# Side-chain replacements in a minibinder against CtsR

The target is the transcriptional regulator CtsR from *Staphylococcus*.

Target sequence: MHNMSDIIEQYIKKLFEEAQDDVVEIQRANIAQRFDCVPSQLNYVIKTRFTNEHGYEIESKRGGGGYIRITKVETKDQGNYIKRLMELIGPAISQQQALYIIDGLLENNLITEREAKMIAAIVDRETLKMDVAARDIIRANILKRLLPVINYY

Starting binder sequence: GVSPDFIEFDLESPEVEELIERFSDYLYDVEVEAYDENGELLATLDEDDEPLTVYEAKIFAELYLEDSRKRRGDDAYVIVKLRRNRGARAR

Predicted starting complex, target first:
């Protein structure tokens, strides 16, 4: 079932498809009017669905009434995308950030939905039952071992 | 009582509607924290690009809780922390 966040996400992705361009510029007021929603719903979608981990770069104008420019940077060079993900992970990574990486891999057709669910289960805090600091380090190490393998297939 | 400079509430608390009305004229930097039933911090999400009213912060946090339950199927609870944004706004 689609909620408003899913609807806004799909609209923005449709804009990329229709423009045949790697850049979309969105006026906050236009989205609020189109979907009869408050500005915080758009901000939420941007911060959770259009992250660097998903393969996007966001440029936003100062608060209130501005625009959001979304640049899709991963689609033309999958090797570069994987290298950027390696940099984003660093020496430790939270579960939330790991899930964004998994989402990005799935969205870009680098893994299947079944593979995404399997990887999410492997890096889950209920699987990695240890203190938080050690867990985040191990999670990062797991992802860093997986990413080069994904790139070769 | 409650100072408008820092507000913290459980998203599903009945007092949220009073906070929205009482502090409707203020804008805040927002931090949303999700916890599991044992009190372990699951995730945080910040909105620091644009200051929000208490109502807008509630909406922001509700979207996060909805996605958390849908995605993981767990019963997270959410704490919203608001710090008043008193700085000058560049335009």
């Amino acid at each position: 079932m689609h909620n408003m966040s899913d609807i806004i996400e799909q609209y923005i992705k449709k804009l990329f498809e229709e423009a045949q361009d790697d850049v979309v510029e969105i006026q906050r007021a236009n989205i609020a009017q189109r979907f009869d929603c408050v500005p915080s719903q758009l901000n939420y979608v941007i911060k959770t669905r259009f992250t660097n981990e998903h393969g996007y770069e966001i440029e936003s104008k100062r608060g209130g009434g501005g625009y959001i420019r979304i640049t899709k940077v991963e689609t033309k060079d999958q090797g570069n995308y994987i290298k950027r993900l390696m940099e984003l992970i660093g020496p430790a990574i939270s579960q939330q950030q790991a899930l964004y990486i998994i989402d990005g891999l799935l969205e870009n057709n680098l893994i299947t939905e079944r593979e995404a669910k399997m990887i999410a289960a492997i890096v889950d805090r209920e699987t990695l039952k240890m203190d938080v600091a050690a867990r985040d380090i191990i999670r990062a190490n797991i992802l860093k071992r997986l990413l080069p393998v994904i790139n070769y297939y | 009582g409650v100072s408008p400079d820092f507000i913290e509430f459980d998203l599903e608390s009945p007092e949220v509607e009073e906070l929205i009305e009482r502090f409707s004229d203020y804008l805040y930097d927002v931090e949303v924290e999700a916890y599991d039933e044992n009190g372990e911090l699951l995730a945080t999400l910040d909105e620091d690009d644009e200051p929000l009213t208490v109502y807008e912060a509630k909406i922001f946090a509700e979207l996060y809780l909805e996605d958390s339950r849908k995605r993981r199927g767990d019963d997270a609870y959410v704490i919203v922390k608001l710090r008043r944004n008193r700085g000058a706004r560049a335009r």

Every complex of binder and target described here is a computed model, and every binding outcome is a prediction drawn from such models.

## 1. L52Y

The replacement L52Y, in a binder loop, ranks higher than the starting design. Leucine rests against target S40; tyrosine keeps that contact and adds a hydrogen bond to target N43. The new bond appears to outweigh nearby losses, as binder E47 leaves N43 and binder D46 gives up a backbone hydrogen bond to target K47. This mutant becomes the working design.

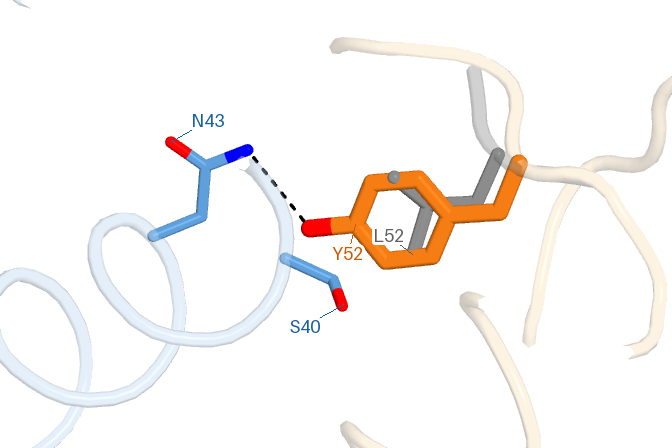
Binder L52Y beside target S40 and N43, with the old side chain gray, the new one orange and target residues blue. The close-ups each come from a single predicted structure, whose polar contacts are dashed; the discussion ignores those that don't recur across predictions.

## 2. R71T

R71T, in the binder's second helix, leaves the ranking about the same. Arginine lies against target L99 and forms a salt bridge with target D103, while the short threonine makes no lasting contact. The arginine's interactions therefore seem to add little overall. The working design keeps R71.

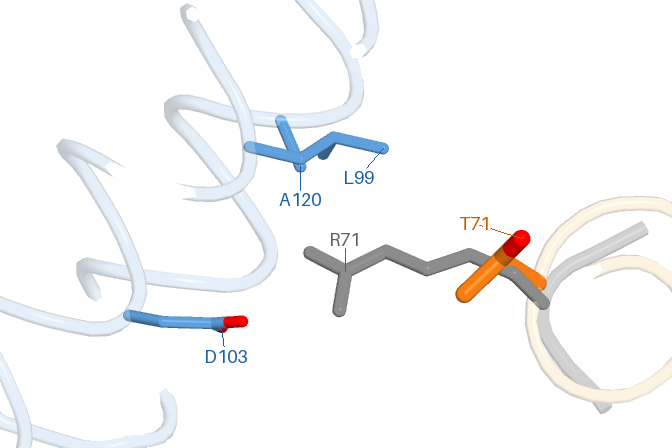
Binder R71T with target L99, D103 and A120.

## 3. K70N

The neighboring replacement K70N scores about level with the working design and is not kept. Asparagine loses the lysine's salt bridge to target D6, while binder E40 and R72 pick up contacts with target V132 and L99, respectively. Either the bridge is worth little or these contacts make up for it.

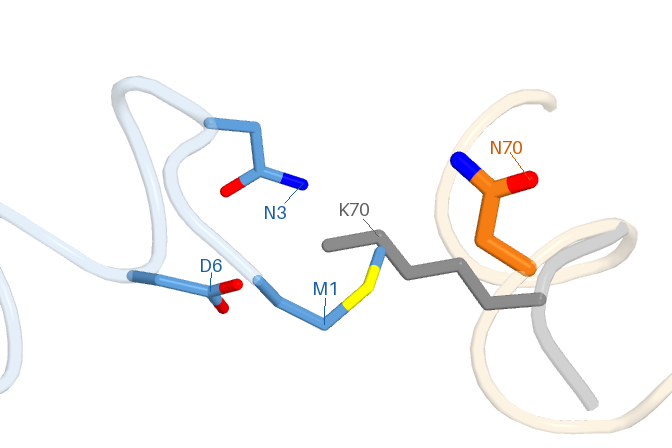
Binder K70N with target M1, N3 and D6.

## 4. D67V

D67V, also in the second helix, brings a large predicted loss. Aspartate sits against target Y44, hydrogen-bonds to it and forms a salt bridge with target R49. Valine can supply neither polar interaction, which is a likely cause, although the mutant cannot be placed reliably on the target. D67 stays.

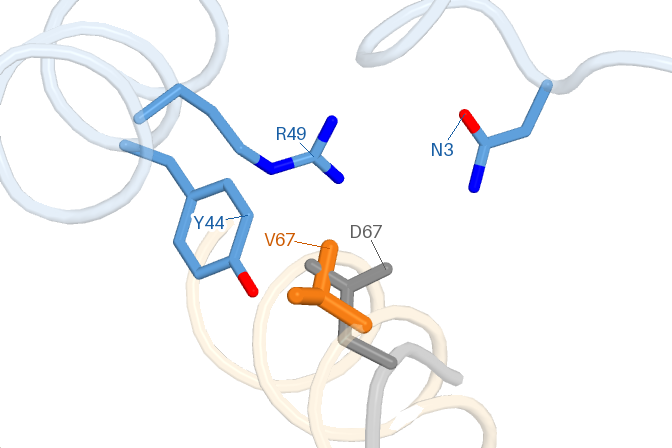
Binder D67V, laid onto the working design's pose, with target N3, Y44 and R49.

## 5. E66V

With E66V, one position earlier in the helix, the modelled interaction is essentially unchanged. Glutamate lies against target N3 and hydrogen-bonds to it, whereas valine only grazes it. Elsewhere, binder L45 gains contact with target K47. The bond to N3 looks dispensable, but the replacement is not adopted.

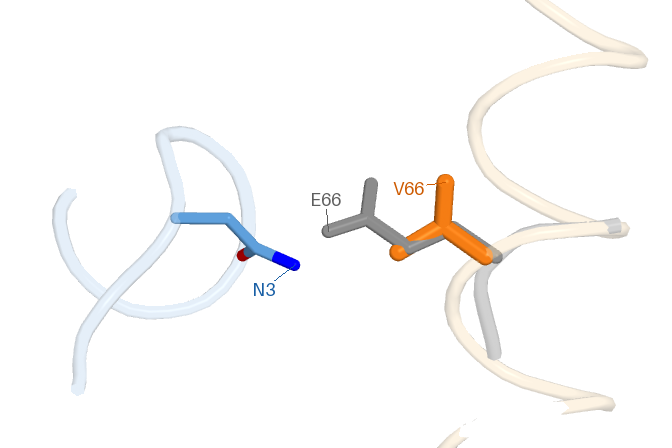
Binder E66V beside target N3.

## 6. F60M

The second-helix mutant F60M ranks lower than the working design. Phenylalanine spans target S40, Y44 and K47; methionine keeps S40 and Y44 but misses K47. Binder E47 also stops packing against K47, binder D49 loses its salt bridge to it, and binder L45 leaves target T48. The broad ring may hold the lysine where the binder's acidic residues can meet it. F60 is retained.

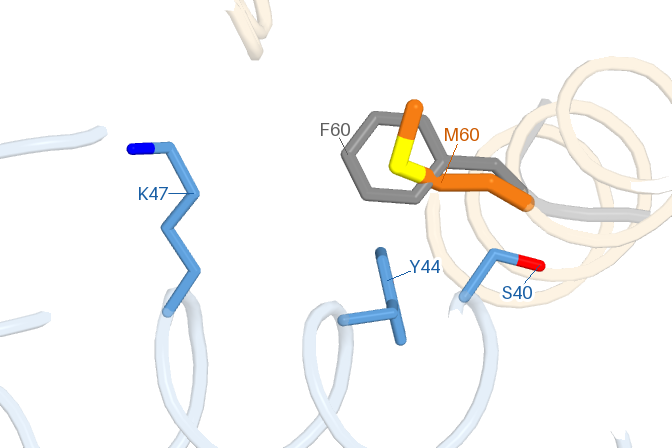
Binder F60M with target S40, Y44 and K47.

## 7. F60K

F60K scores far below the working design. No dependable model of the complex emerges, so the new contacts are unknown. Lysine removes the ring that lies against target S40, Y44 and K47, and would bring a positive charge close to K47. Poorer packing and repulsion plausibly combine, and the mutant is set aside.

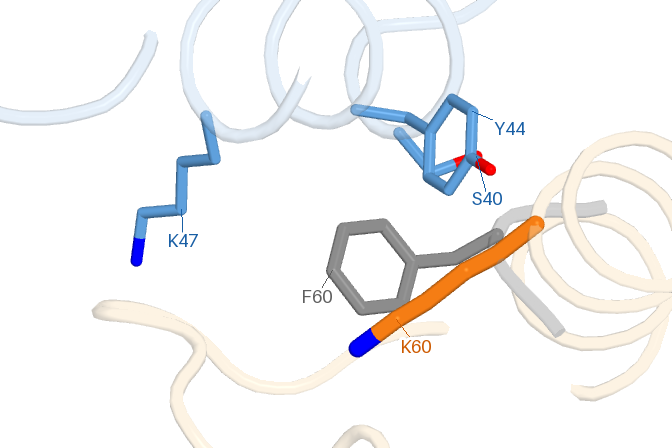
Binder F60K with target S40, Y44 and K47.

## 8. Y52M

Back in the loop, Y52M makes the modelled interaction weaker. Methionine only brushes target S40 and N43, losing the tyrosine's packing and hydrogen bond. Binder E50 trades its own hydrogen bond to N43 for simple contact, and binder E47 and D49 loosen their hold on target K47. Since tyrosine outranks both leucine and methionine, a ring with a polar tip seems to suit this site. Y52 stays.

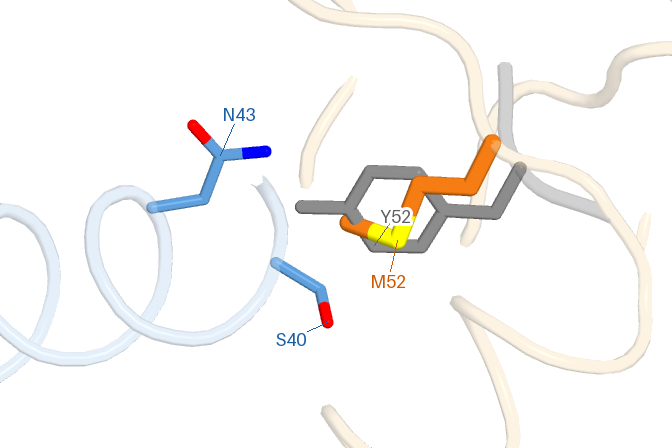
Binder Y52M beside target S40 and N43.

## 9. E66Q

E66Q yields neither a clear predicted gain nor a loss. Glutamine is close to glutamate in shape, yet it drops the hydrogen bond to target N3 and hardly touches that residue. As with valine here, binder L45 gains contact with target K47. The position appears tolerant, and the working design keeps E66.

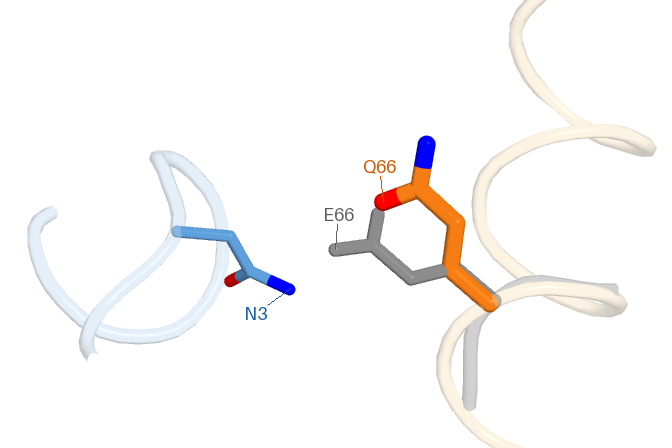
Binder E66Q beside target N3.

## 10. D67K

The charge reversal D67K ranks far lower and is dropped. Its placement on the target is uncertain, but lysine would face target R49 with a like charge, without the carboxylate that bonds to target Y44. Together with D67V, this suggests that the aspartate's polar interactions are central to the interface.

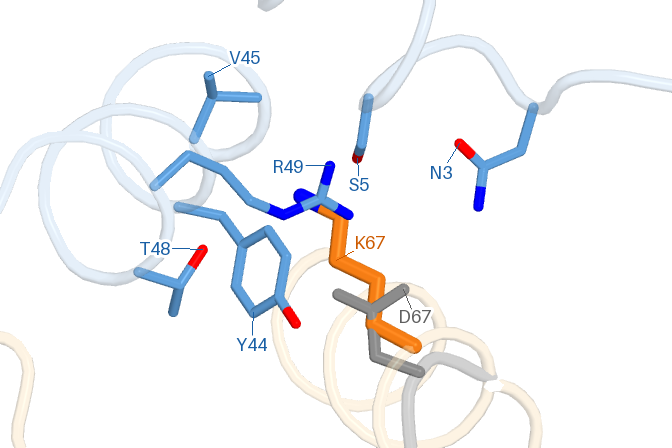
Binder D67K, laid onto the working design's pose, with target residues including Y44, T48 and R49.

## 11. R91Y

At the binder's C-terminus, R91Y scores about the same as the working design. Arginine has no stable partner, while tyrosine settles against target P39. Binder E40 and L45 also gain contacts with target V132 and K47, respectively. The contacts do not explain why no benefit follows, and the replacement is not kept.

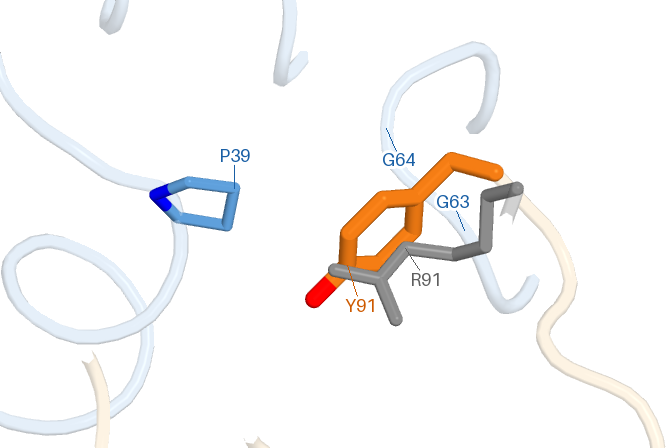
Binder R91Y with target P39, G63 and G64.

## 12. Y64F

Y64F, in the second helix, gives a predicted gain. Both rings pack against target Y44, and the only other contact change is the loss of the salt bridge from binder R71 to target D103. The contacts offer no clear explanation; possibly the hydroxyl costs more to bury than it returns. F64 enters the working design.

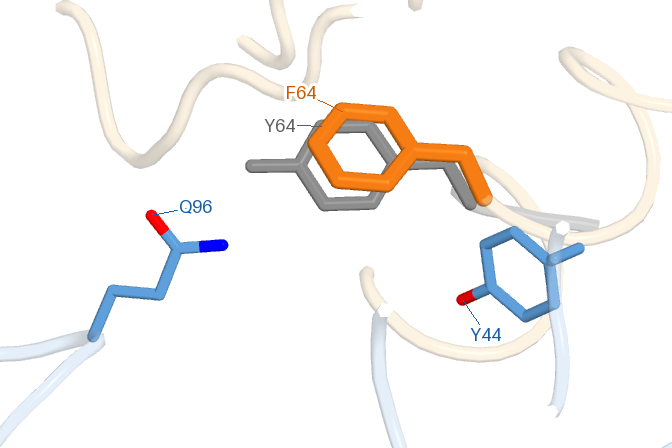
Binder Y64F with target Y44 and Q96.

## 13. E50S and F60Y

Pairing the loop replacement E50S with F60Y produces a predicted loss. Serine gives up the glutamate's salt bridge to target R28 and hydrogen bond to target N43. Tyrosine keeps target S40 and Y44 but loses K47, which also loses its packing with binder E47 and its salt bridge with binder D49, though binder D46 regains a backbone hydrogen bond to it. The pattern recalls F60M, but either replacement could be responsible. Neither is kept.

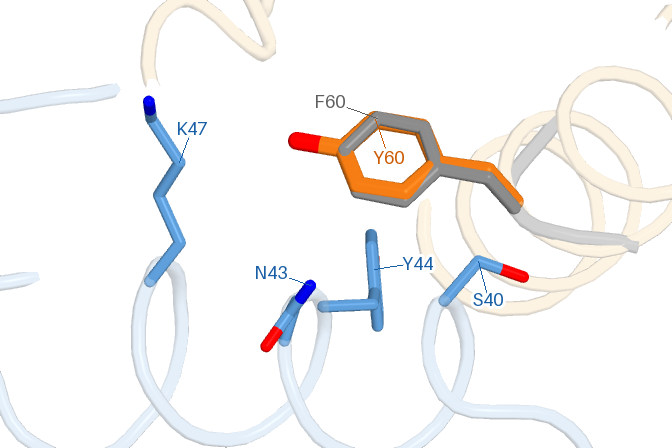
Binder F60Y with target S40, N43, Y44 and K47.

## 14. E56L and R71L

With E56L and R71L, toward opposite ends of the second helix, the modelled interaction gets stronger. L56 preserves the backbone hydrogen bond to target S40 and adds packing against target V38. L71 rests on target L99, which arginine by now only skims. Each puts a nonpolar side chain against a nonpolar partner, a likely source of the gain, though their shares cannot be separated. Both are carried forward.

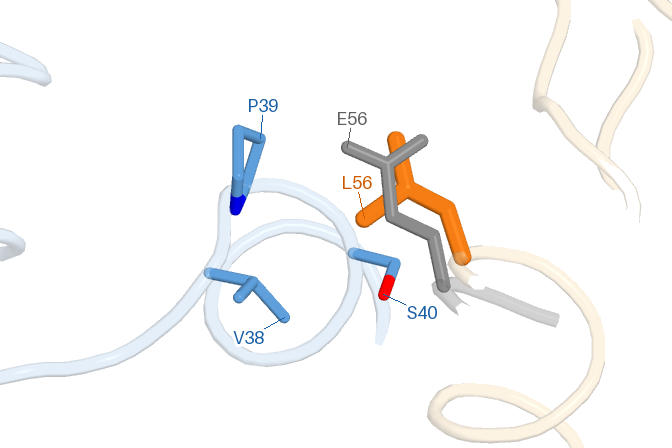
Binder E56L with target V38, P39 and S40.

## 15. F64M

F64M ranks about even with the working design. Methionine lies against target Y44 as phenylalanine does, although binder L71 slips away from target L99. Nonpolar bulk seems sufficient at position 64, in contrast to position 60, where methionine falls short. The working design keeps F64.

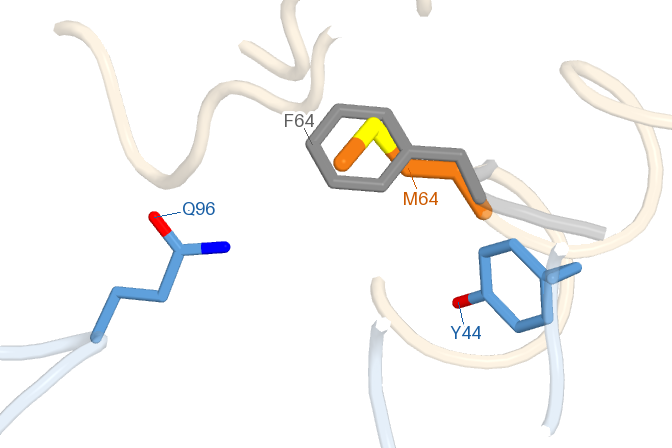
Binder F64M with target Y44 and Q96.

## 16. Y55W and L56I

The mutant with adjacent helix replacements Y55W and L56I scores far below the working design. Tryptophan packs against target V38, which tyrosine scarcely reaches. Isoleucine loses both the leucine's contact with V38 and the backbone hydrogen bond to target S40, and binder F60 parts from target K47. The bulky indole, the β-branched isoleucine or both may disturb how the helix sits. Neither is adopted.

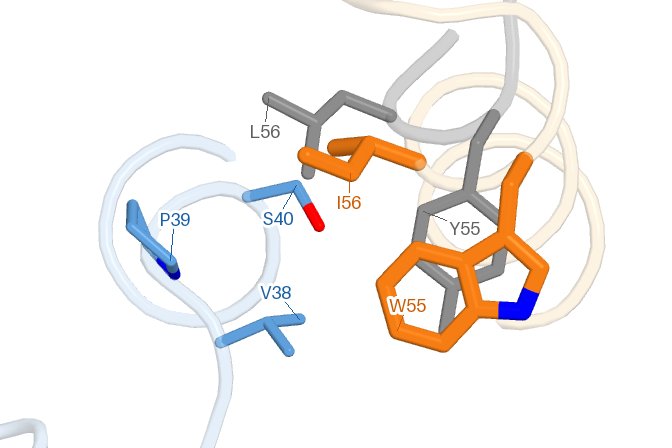
Binder Y55W and L56I with target V38, P39 and S40.

## 17. D46A

D46A, in the binder's third strand, makes no appreciable difference to the ranking. Aspartate and alanine both have only marginal contact with target K47. Binder E50 loses its salt bridge to target R28 and binder L71 its contact with target L99, suggesting that neither interaction is essential. D46 remains.

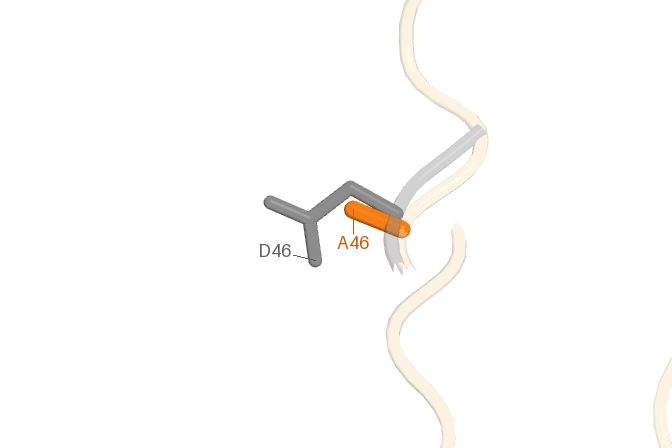
Binder D46A, with no target residue near enough to be drawn.

## 18. R72Y

R72Y, in the second helix, scores above the working design. Arginine makes only glancing contact with target E126, whereas tyrosine lies against target Q95 and L99. The ring probably extends the packed surface onto this target helix, and the replacement is kept.

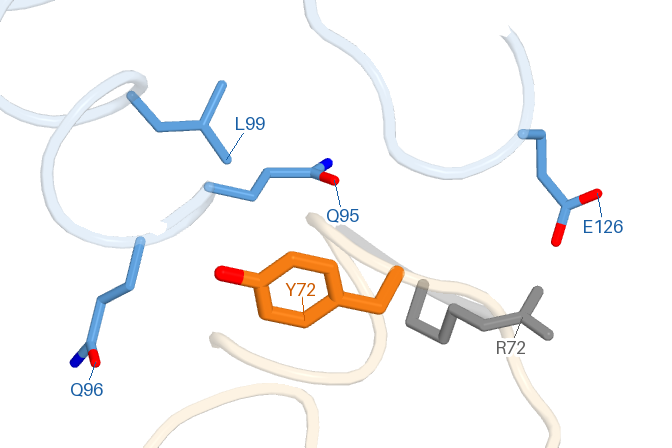
Binder R72Y with target Q95, Q96, L99 and E126.

## What the predictions favor against CtsR

The best design combines L52Y, E56L, Y64F, R71L and R72Y. It ranks far higher than the start, and its complex is modelled with confidence.

Final binder sequence: GVSPDFIEFDLESPEVEELIERFSDYLYDVEVEAYDENGELLATLDEDDEPYTVYLAKIFAELFLEDSRKLYGDDAYVIVKLRRNRGARAR

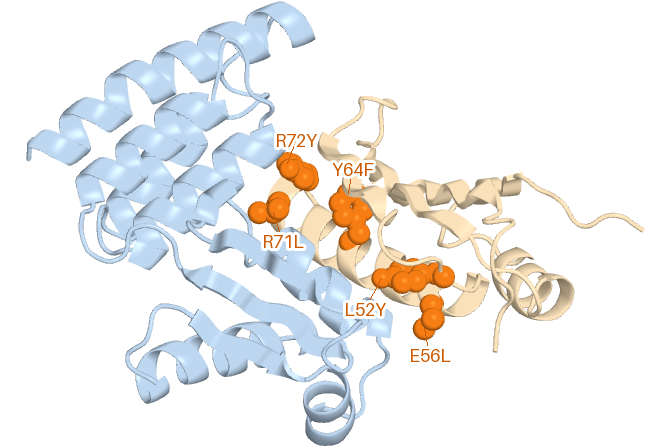
The whole final complex, with the target pale blue, the binder pale orange and side chains that differ from the start as orange spheres.

The predictions favor a binder helix laid across target Y44. Binder position 67 does best with aspartate, which bonds to target Y44 and R49, and position 60 with phenylalanine, which spans target S40, Y44 and K47. At position 64, phenylalanine is preferred to tyrosine, and methionine serves about as well.

Around this center, the models favor tyrosine at binder position 52, meeting target S40 and N43, and at 72, covering target Q95 and L99. Leucines at 56 and 71, facing target V38 and L99, are favored as a pair. Binder positions 46, 66, 70 and 91 are indifferent to the replacements tried, so a salt bridge or hydrogen bond in a model does not by itself show that a residue matters.

The predictions argue most strongly against valine or lysine at binder position 67, lysine at 60, and W55 combined with I56. They also disfavor methionine at 52 or 60, and S50 combined with Y60.